User: On carbonyl reductase (NADPH) from a protostome, a phenylalanine stands on a short helix, and four side chains of an 88-residue minibinder gather on it. What would improve that binder? These are the two chains.

Target, carbonyl reductase: MTRIAVVTGGNKGIGFCIVKQLCQKFNGIVYLTARNTNLGQAAVTELEKLGLKPHFHQLDVSDDDSVNVFKEYLSKTYNRLDILINNAAIAFKMDATDPFGIQAEETLKINYFGLKKVCNALYPLLKPHARVVHLSSGAGHLSKIPGASLRAKLSDPDLTEEDLDKLMNDFISSAKAGTHVEAGWPQSAYSVSKVGVSTLTRIHQKLFDKDAREDLVVNSVHPGFVDTDMTSHGRSSAFSRYRASMMTPDRGAQAPVYLALLPPNTDIKGKYIWSDNTVVDWLAESTPPL
Starting binder: MSNSLNVDGSELAQLVADAMIEVLKRKGASDEEIQEKYEKLKALAKGVDSTMEYLKQVFEFLEDEGFTDDDLNTFIQLLKIYMHKHFG

Folding the sequences together gives this model.
């Protein structure tokens, strides 16, 4: 049986390099998906120049119709899914002027709700030994939530997906009202979205542990501080030194690919993984030192 | 949008400003000088949508404002610490 891998947001940056490395290491069909068909096809063309053979399908994780079309396509064509890498995400740009509440809503729409939409549609297609990887962040560690009451809720072993959705929507509502900091949330919609993703990983693994399909694994991962921009090096050697301390996109893809290829019956499941493949205690008082 | 150095632009700009201000304070800069450079620094974010392009312009600005290699090394160290504390 030909195995199937899917990468969301695969047309550039870390997602592109994840597709590339899977094409080199995974025995099966690798789907590069992207919201923009032209950019996705251009990315496939670039990989074909390297002798690789990814397949393409359009996928906008925030669009119910797009997700359903892709679900039906995978169901009809293969009726299986073996690797799912949820990489699609946004962060607002340096020059963004949208009110914070709008930025929060749009950030959660893609990074949390869009990711969850893909999971809910595609999880029924998972086969035994499937590997799911959520791209999170160092900003997705529980310690990034200032409010102790919120941290207790997010770490509650009985927290449901519905409970988590309510918490994410409470953040959006409080951000629109300007009361989110008083409620115990950080001044970062990106961080809240990635904390939500890491929380969802724990919830999904508990469901997988009870599933009739054996050895289903989901993990979240911080890929590192990855330089994916096309910026020139300019005239400052100090900027070049700072930039050199960041990870390349190929390095940023290594931990996600490692998780996607974990062997049968791995103990690394429902975990929060660092860019060096180590398991990080998501409940600790802080992330690993610099 | 890709999963890159995905940070909120205003959050990054504040960490950059905090690092610059700390370097200036260590050098004994006056409050007036600090405020003047802070206003210039804030203007750099306008019209720049890329975090790396912004950072490139920040380093060029600091060099033009007379930061020595030692000052820039301190700024790098502080920015790494602040970025890690806030985003890592």

Reply: That ring is the target's Phe239, and the binder's Met52, Leu55, Lys56 and Phe59, all on helix 3, pack against it. Close by, binder Glu60 and Asp64 pair with the target's Arg235, while the binder's helix 4 runs past the target's Tyr242. Structures and binding changes here are all computer predictions; no measurement has confirmed them. "The parent" means the best design so far, at first the starting one.

User: Take L79F and I81K, both on helix 4. Leu79 packs on the target's Tyr242, and Ile81 only grazes its Leu290. What happens?

Reply: The variant is expected to be a much weaker binder, so the parent stays. Phe79 still packs on Tyr242, but Lys81 finds no lasting partner on the target. Perhaps a charged chain suits the edge of this greasy patch poorly, though such a light contact hardly explains so large a drop.

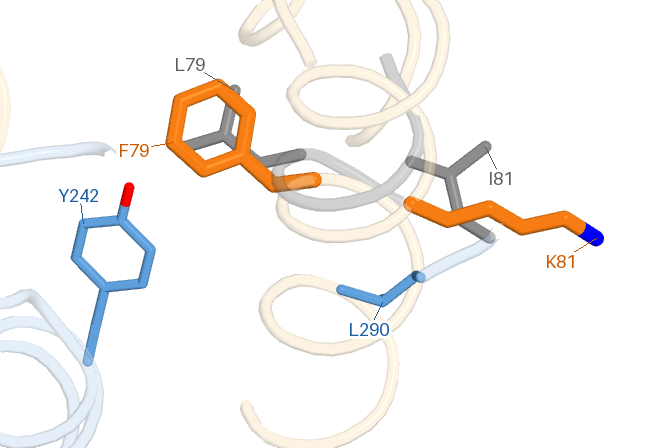
L79F and I81K near the target's Tyr242 and Leu290, with old side chains gray, new ones orange and target residues blue. The close-ups each come from a single predicted structure, whose polar contacts are dashed; the discussion ignores those that don't recur across predictions.

User: Next, N3F in the N-terminal loop and H84N on helix 4. Asn3 lies lightly against the target's Ile14; His84 hydrogen-bonds to the backbone of Pro288 and packs on Leu290.

Reply: Again the prediction is a much weaker binder, and neither swap is kept. Asn84 holds both of the histidine's contacts. Phe3 moves to the target's Lys93, and its backbone hydrogen-bonds to Thr228. The listed contacts don't account for the fall; one possibility is that a bulky ring disturbs the loop, but the pair was not separated.

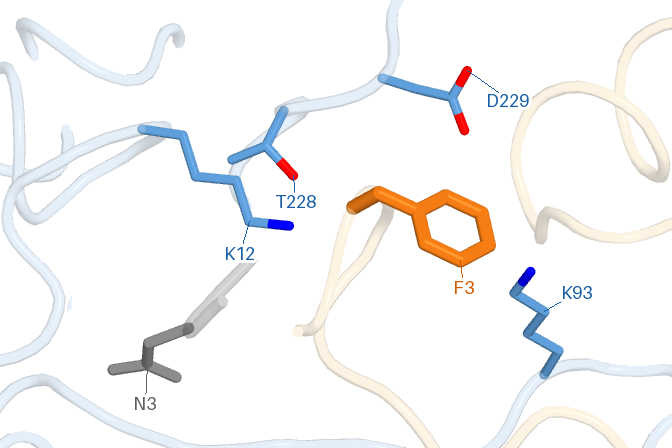
N3F, with the old binder laid onto the new pose, beside the target's Lys12, Lys93, Thr228 and Asp229.

User: What about K56R on helix 3 with D69E on helix 4? Lys56 packs on the target's Thr231, Gly234 and Phe239 and hydrogen-bonds to Ser232. Asp69 makes only slight contact with Arg241.

Reply: This variant is expected to bind about as well as the parent, which therefore stands. Arg56 keeps Thr231 and Phe239 but gives up the hydrogen bond, while Glu69 forms a salt bridge with Arg241. Both swaps preserve charge, which may be why so little changes.

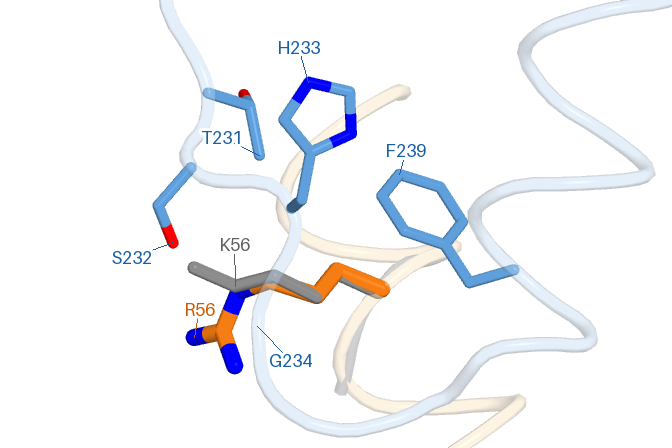
K56R beside the target's Thr231, Ser232, His233, Gly234 and Phe239.

User: Now two tyrosines, S50Y and E60Y. Ser50, in a loop, hydrogen-bonds to the target's Asp229. Glu60, on helix 3, has a salt bridge to Arg235 and a hydrogen bond to that residue's backbone.

Reply: It is expected to be a much weaker binder, and the parent is unchanged. Neither tyrosine is placed reliably by the model, so no new contacts can be named. A likely part of the reason is that tyrosine has no negative charge to offer Arg235, though Ser50 changed as well.

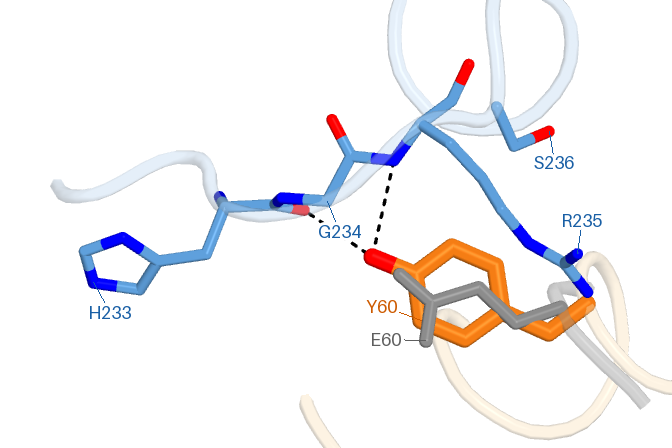
E60Y beside the target's His233, Gly234, Arg235 and Ser236.

User: Try F59S on helix 3 and H86E near the end of helix 4. Phe59 packs on the target's Ala238, Phe239 and Tyr242; His86 just brushes Lys144.

Reply: Predicted binding is plainly weaker, so both swaps are dropped. Ser59 reaches only Phe239. Glu86 lies lightly near Ala139, Lys144 and Ser191, and the binder's Asp8 picks up hydrogen bonds at Ser188 and Ala189. Those gains do not seem to repay the probable cost of trading a large ring for a small polar group.

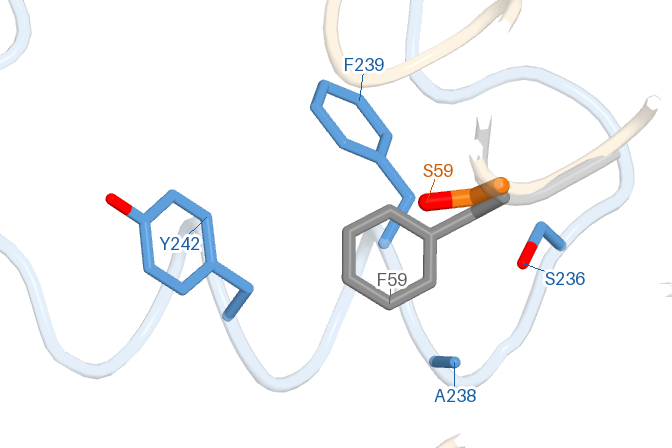
F59S beside the target's Ser236, Ala238, Phe239 and Tyr242.

User: L79F comes back, this time with G9P at the start of helix 1. Gly9 skims the target's Phe92, Lys93 and Met94, and Leu79 packs on Tyr242.

Reply: This one is expected to be a stronger binder, and both swaps carry forward into a new parent. Pro9 packs on Ala91 and Met94, and Phe79 stays on Tyr242. The binder's Met1 also settles on Lys93 and Met94, although Glu11 lets go of Ser188. Proline's extra nonpolar surface may help, but the credit can't be divided. L79F has now appeared in both a weaker and a stronger variant, which throws more suspicion on the earlier I81K.

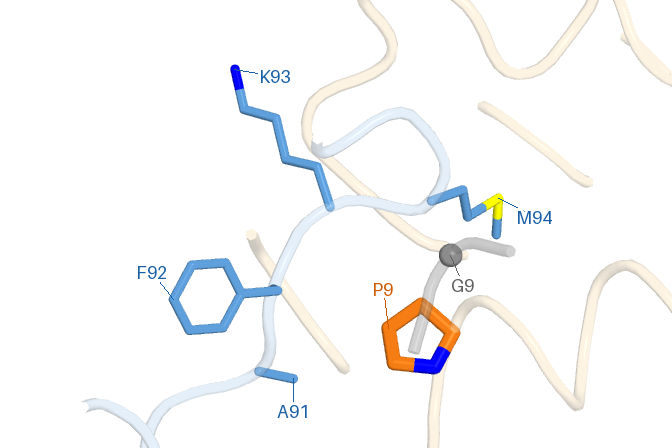
G9P beside the target's Ala91, Phe92, Lys93 and Met94.

User: From that parent, L72W and M83Q, both on helix 4. Leu72 packs on the target's Ala238, Met83 on its Phe225.

Reply: The variant is expected to be a weaker binder, and the parent holds. Trp72 still packs on Ala238. Gln83 keeps Phe225 and adds packing and a hydrogen bond at Tyr242. Elsewhere, Met1 leaves Lys93 and Met94 for Ile90, and Ser2 drops its hydrogen bond to Asp229. Gln83 is more polar than methionine beside an aromatic ring, which may count against it, but the contacts give no clear answer.

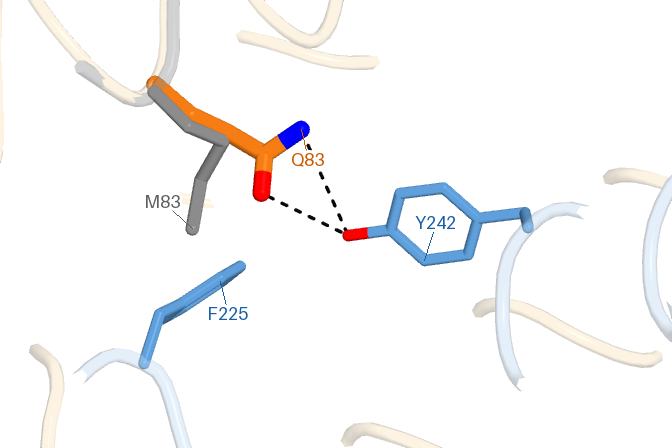
M83Q beside the target's Phe225 and Tyr242.

User: K56R returns, joined by Q14R on helix 1 and H86V on helix 4. Gln14 has no steady contact. Lys56 touches Thr231, Gly234 and Phe239 and hydrogen-bonds to Ser232, and the backbone of His86 hydrogen-bonds to the target's Lys144.

Reply: A stronger binder is expected, and all three swaps join the parent. Arg56 packs on His233, Gly234 and Phe239, Arg14 still touches nothing steadily, and Val86 only skims Ala139 and Lys144. In the N-terminal loop, Val7 now packs on Phe225. Arginine keeps the positive charge at position 56, but since K56R made little difference beside D69E, the gain can't be pinned on it.

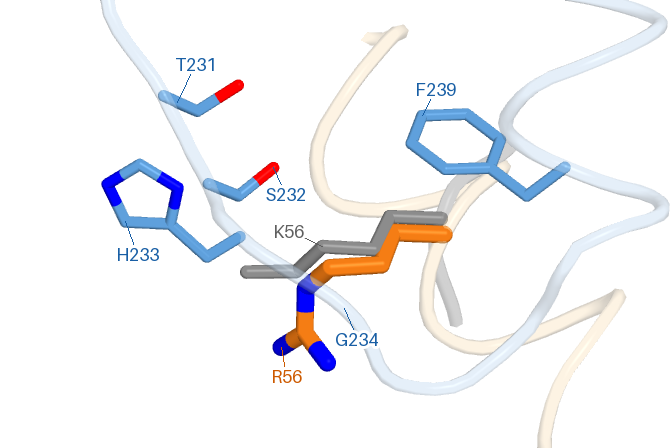
K56R beside the target's Thr231, Ser232, His233, Gly234 and Phe239.

User: Three swaps near the N-terminus: M1F, N6S and E11Y. Met1 packs on the target's Lys93 and Met94, the backbone of Asn6 hydrogen-bonds to Tyr190, and Glu11 packs on Ser188.

Reply: It is expected to be a weaker binder, leaving the parent as it was. Phe1 swings to Arg35, Ala88, Ile90 and Ile110, Ser6 packs on Phe225, and Tyr11 shifts to Gln187. Meanwhile Leu5 loses its packing on Phe225 and its backbone pairing with Val226. The new contacts may not make up for that disturbed loop, and no single swap can be blamed.

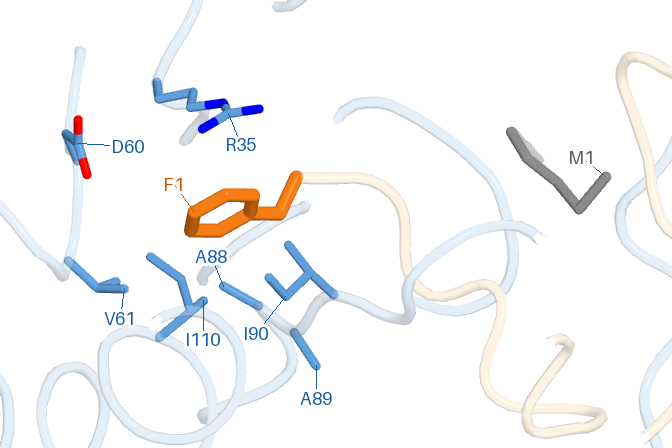
M1F, with the old binder laid onto the new pose, beside the target's Arg35, Asp60, Val61, Ala88, Ala89, Ile90 and Ile110.

User: What do K46V, in a loop, and G88D, at the C-terminus, do? Lys46 lightly touches the target's Asp95. Gly88 has no side chain, but its backbone hydrogen-bonds to Lys144 and Thr287.

Reply: Predicted binding is much weaker, so neither is adopted. Yet Asp88 keeps those backbone bonds, hydrogen-bonds to His222 and packs on Phe225 and Trp274, and Val46 still grazes Asp95. Swapping lysine for valine does remove a positive charge near an acid, but the contacts leave the size of the drop unexplained.

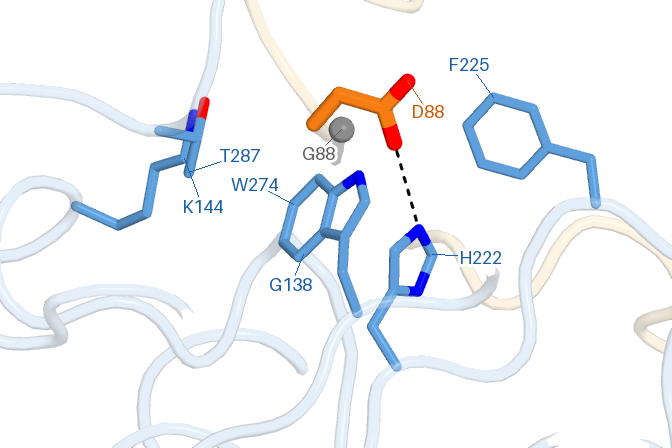
G88D beside the target's Gly138, Lys144, His222, Phe225, Trp274 and Thr287.

User: Then a smaller residue there, G88S, with E53D on helix 3 and D69K on helix 4. Glu53 sits lightly by Asp229, Thr231 and Ser232, and Asp69 now has a salt bridge with the target's Arg241.

Reply: Much weaker binding is expected once more, and the parent remains. Ser88 keeps the backbone bonds and packs on Trp274, and Asp53 hydrogen-bonds to Thr231. Lys69 has no steady contact, plausibly because it and Arg241 are both positive. How much of the loss belongs to each swap is unknown.

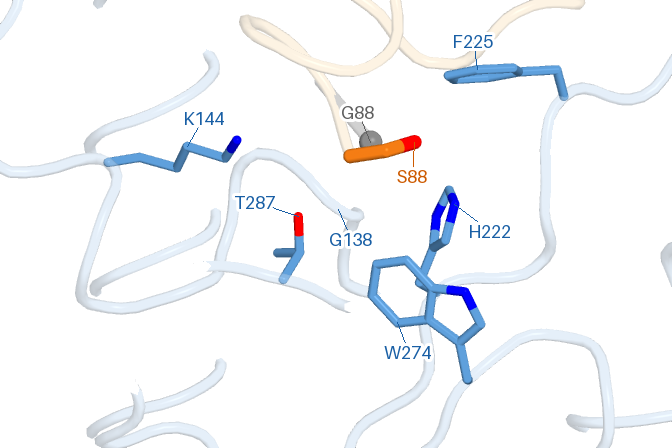
G88S beside the target's Gly138, Lys144, His222, Phe225, Trp274 and Thr287.

User: And G88Q with A45S? Ala45, on helix 2, packs on the target's Met94.

Reply: This too is expected to be a much weaker binder, and is set aside. Gln88 packs on Phe225 but keeps only the backbone bond to Thr287, and Ser45 barely meets Met94. Three different side chains at position 88 have now come with large predicted losses, each alongside other swaps. That suggests, without proving, that any side chain is costly there.

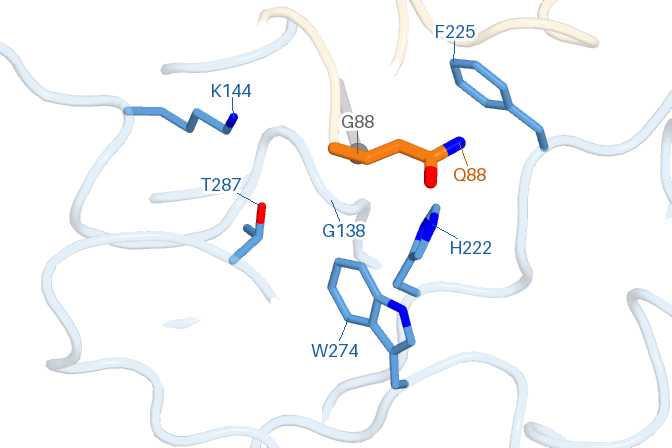
G88Q beside the target's Gly138, Lys144, His222, Phe225, Trp274 and Thr287.

User: D69E again, now with V86T. Asp69 has its salt bridge to Arg241, and Val86 lies lightly by Ala139 and Lys144.

Reply: Expect a binder about equal to the parent, which is retained. Glu69 keeps the salt bridge, and the backbone of Thr86 hydrogen-bonds to Lys144. Both acids can pair with Arg241, which fits D69E making little difference on either occasion.

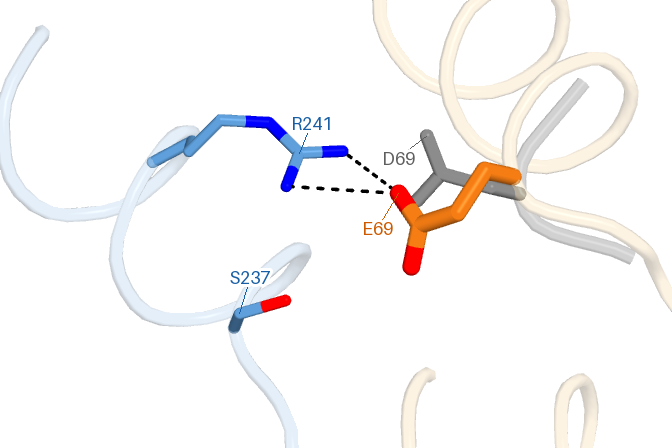
D69E beside the target's Ser237 and Arg241.

User: Two phenylalanines in the N-terminal loop, L5F and V7F. Leu5 packs on the target's Phe225 and Met246 and pairs by backbone with Val226; Val7 packs on Phe225.

Reply: The variant is expected to be a stronger binder, and both swaps enter the parent. Phe5 keeps Phe225 and Met246 without the backbone pairing. Phe7 holds Phe225 and adds Tyr190. Larger aromatic surfaces probably suit this aromatic, greasy patch, though the two were not tested apart.

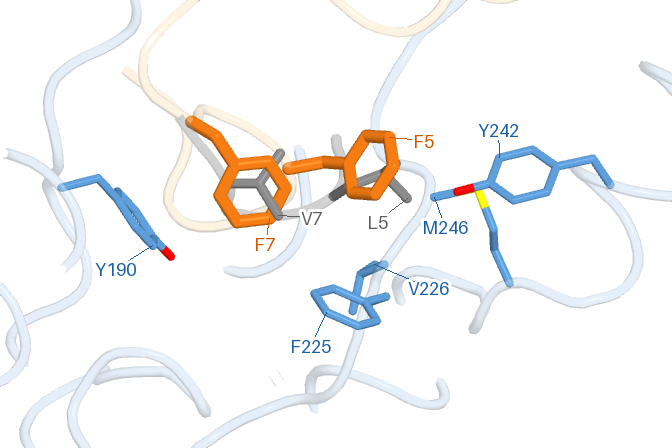
L5F and V7F beside the target's Tyr190, Phe225, Val226, Tyr242 and Met246.

User: Finally, A45T on helix 2 with Y54F on helix 3. Ala45 lies lightly against the target's Met94 and Asp95, and Tyr54 packs on Met94.

Reply: It is expected to be a much weaker binder, so the parent is kept. Phe54 still packs on Met94, but Thr45 has no steady contact, and Met1 comes away from Arg35 and Ala89. The bulkier, more polar Thr45 may fit less well than alanine, but these contacts don't settle it.

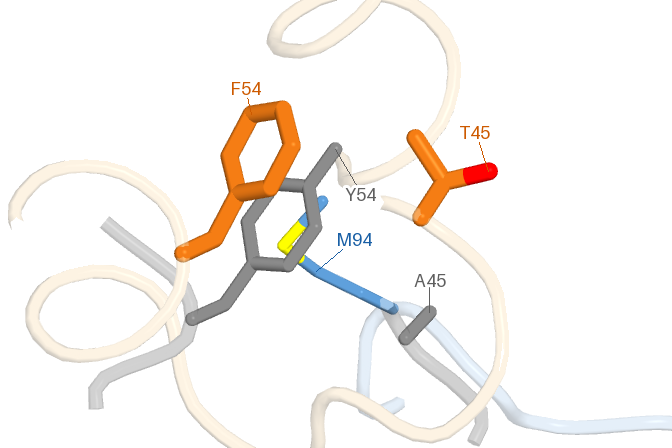
Y54F and A45T beside the target's Met94.

User: Which design is best overall, then?

Reply: The parent carrying G9P, L79F, Q14R, K56R, H86V, L5F and V7F. It is expected to be a much stronger binder than the starting design.

Final binder: MSNSFNFDPSELARLVADAMIEVLKRKGASDEEIQEKYEKLKALAKGVDSTMEYLRQVFEFLEDEGFTDDDLNTFIQLFKIYMHKVFG

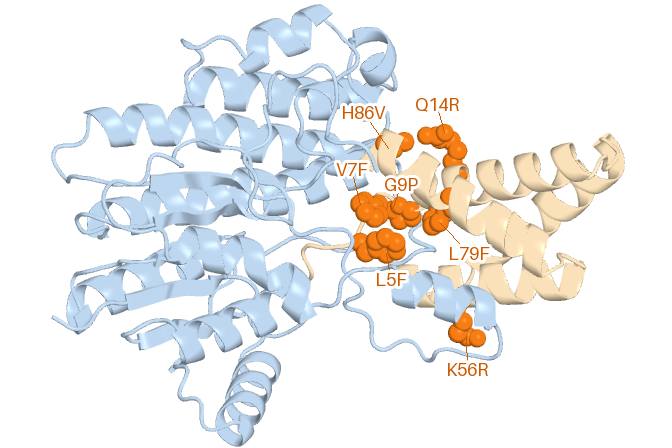
The whole final complex, target pale blue and binder pale orange, with side chains that differ from the start as orange spheres.

User: So what does this target want from a binder?

Reply: The predictions favor nonpolar and aromatic side chains over its greasy patches: phenylalanine at 5 and 7 for Phe225, Tyr190 and Met246, phenylalanine at 59 for Phe239 and Tyr242, and leucine or phenylalanine at 79 for Tyr242. Proline at 9 suits the stretch from Phe92 to Met94, though it arrived together with L79F.

They also favor acids facing the target's arginines: Glu60 and Asp64 for Arg235, and either acid at 69 for Arg241. At 56, lysine or arginine serves.

Best avoided, with the doubt that comes from paired swaps, are any side chain at 88, serine or threonine in place of Ala45, lysine at 69 or 81, and tyrosine at 60. New contacts alone are a poor guide: G88D gained several and was still predicted to bind much more weakly.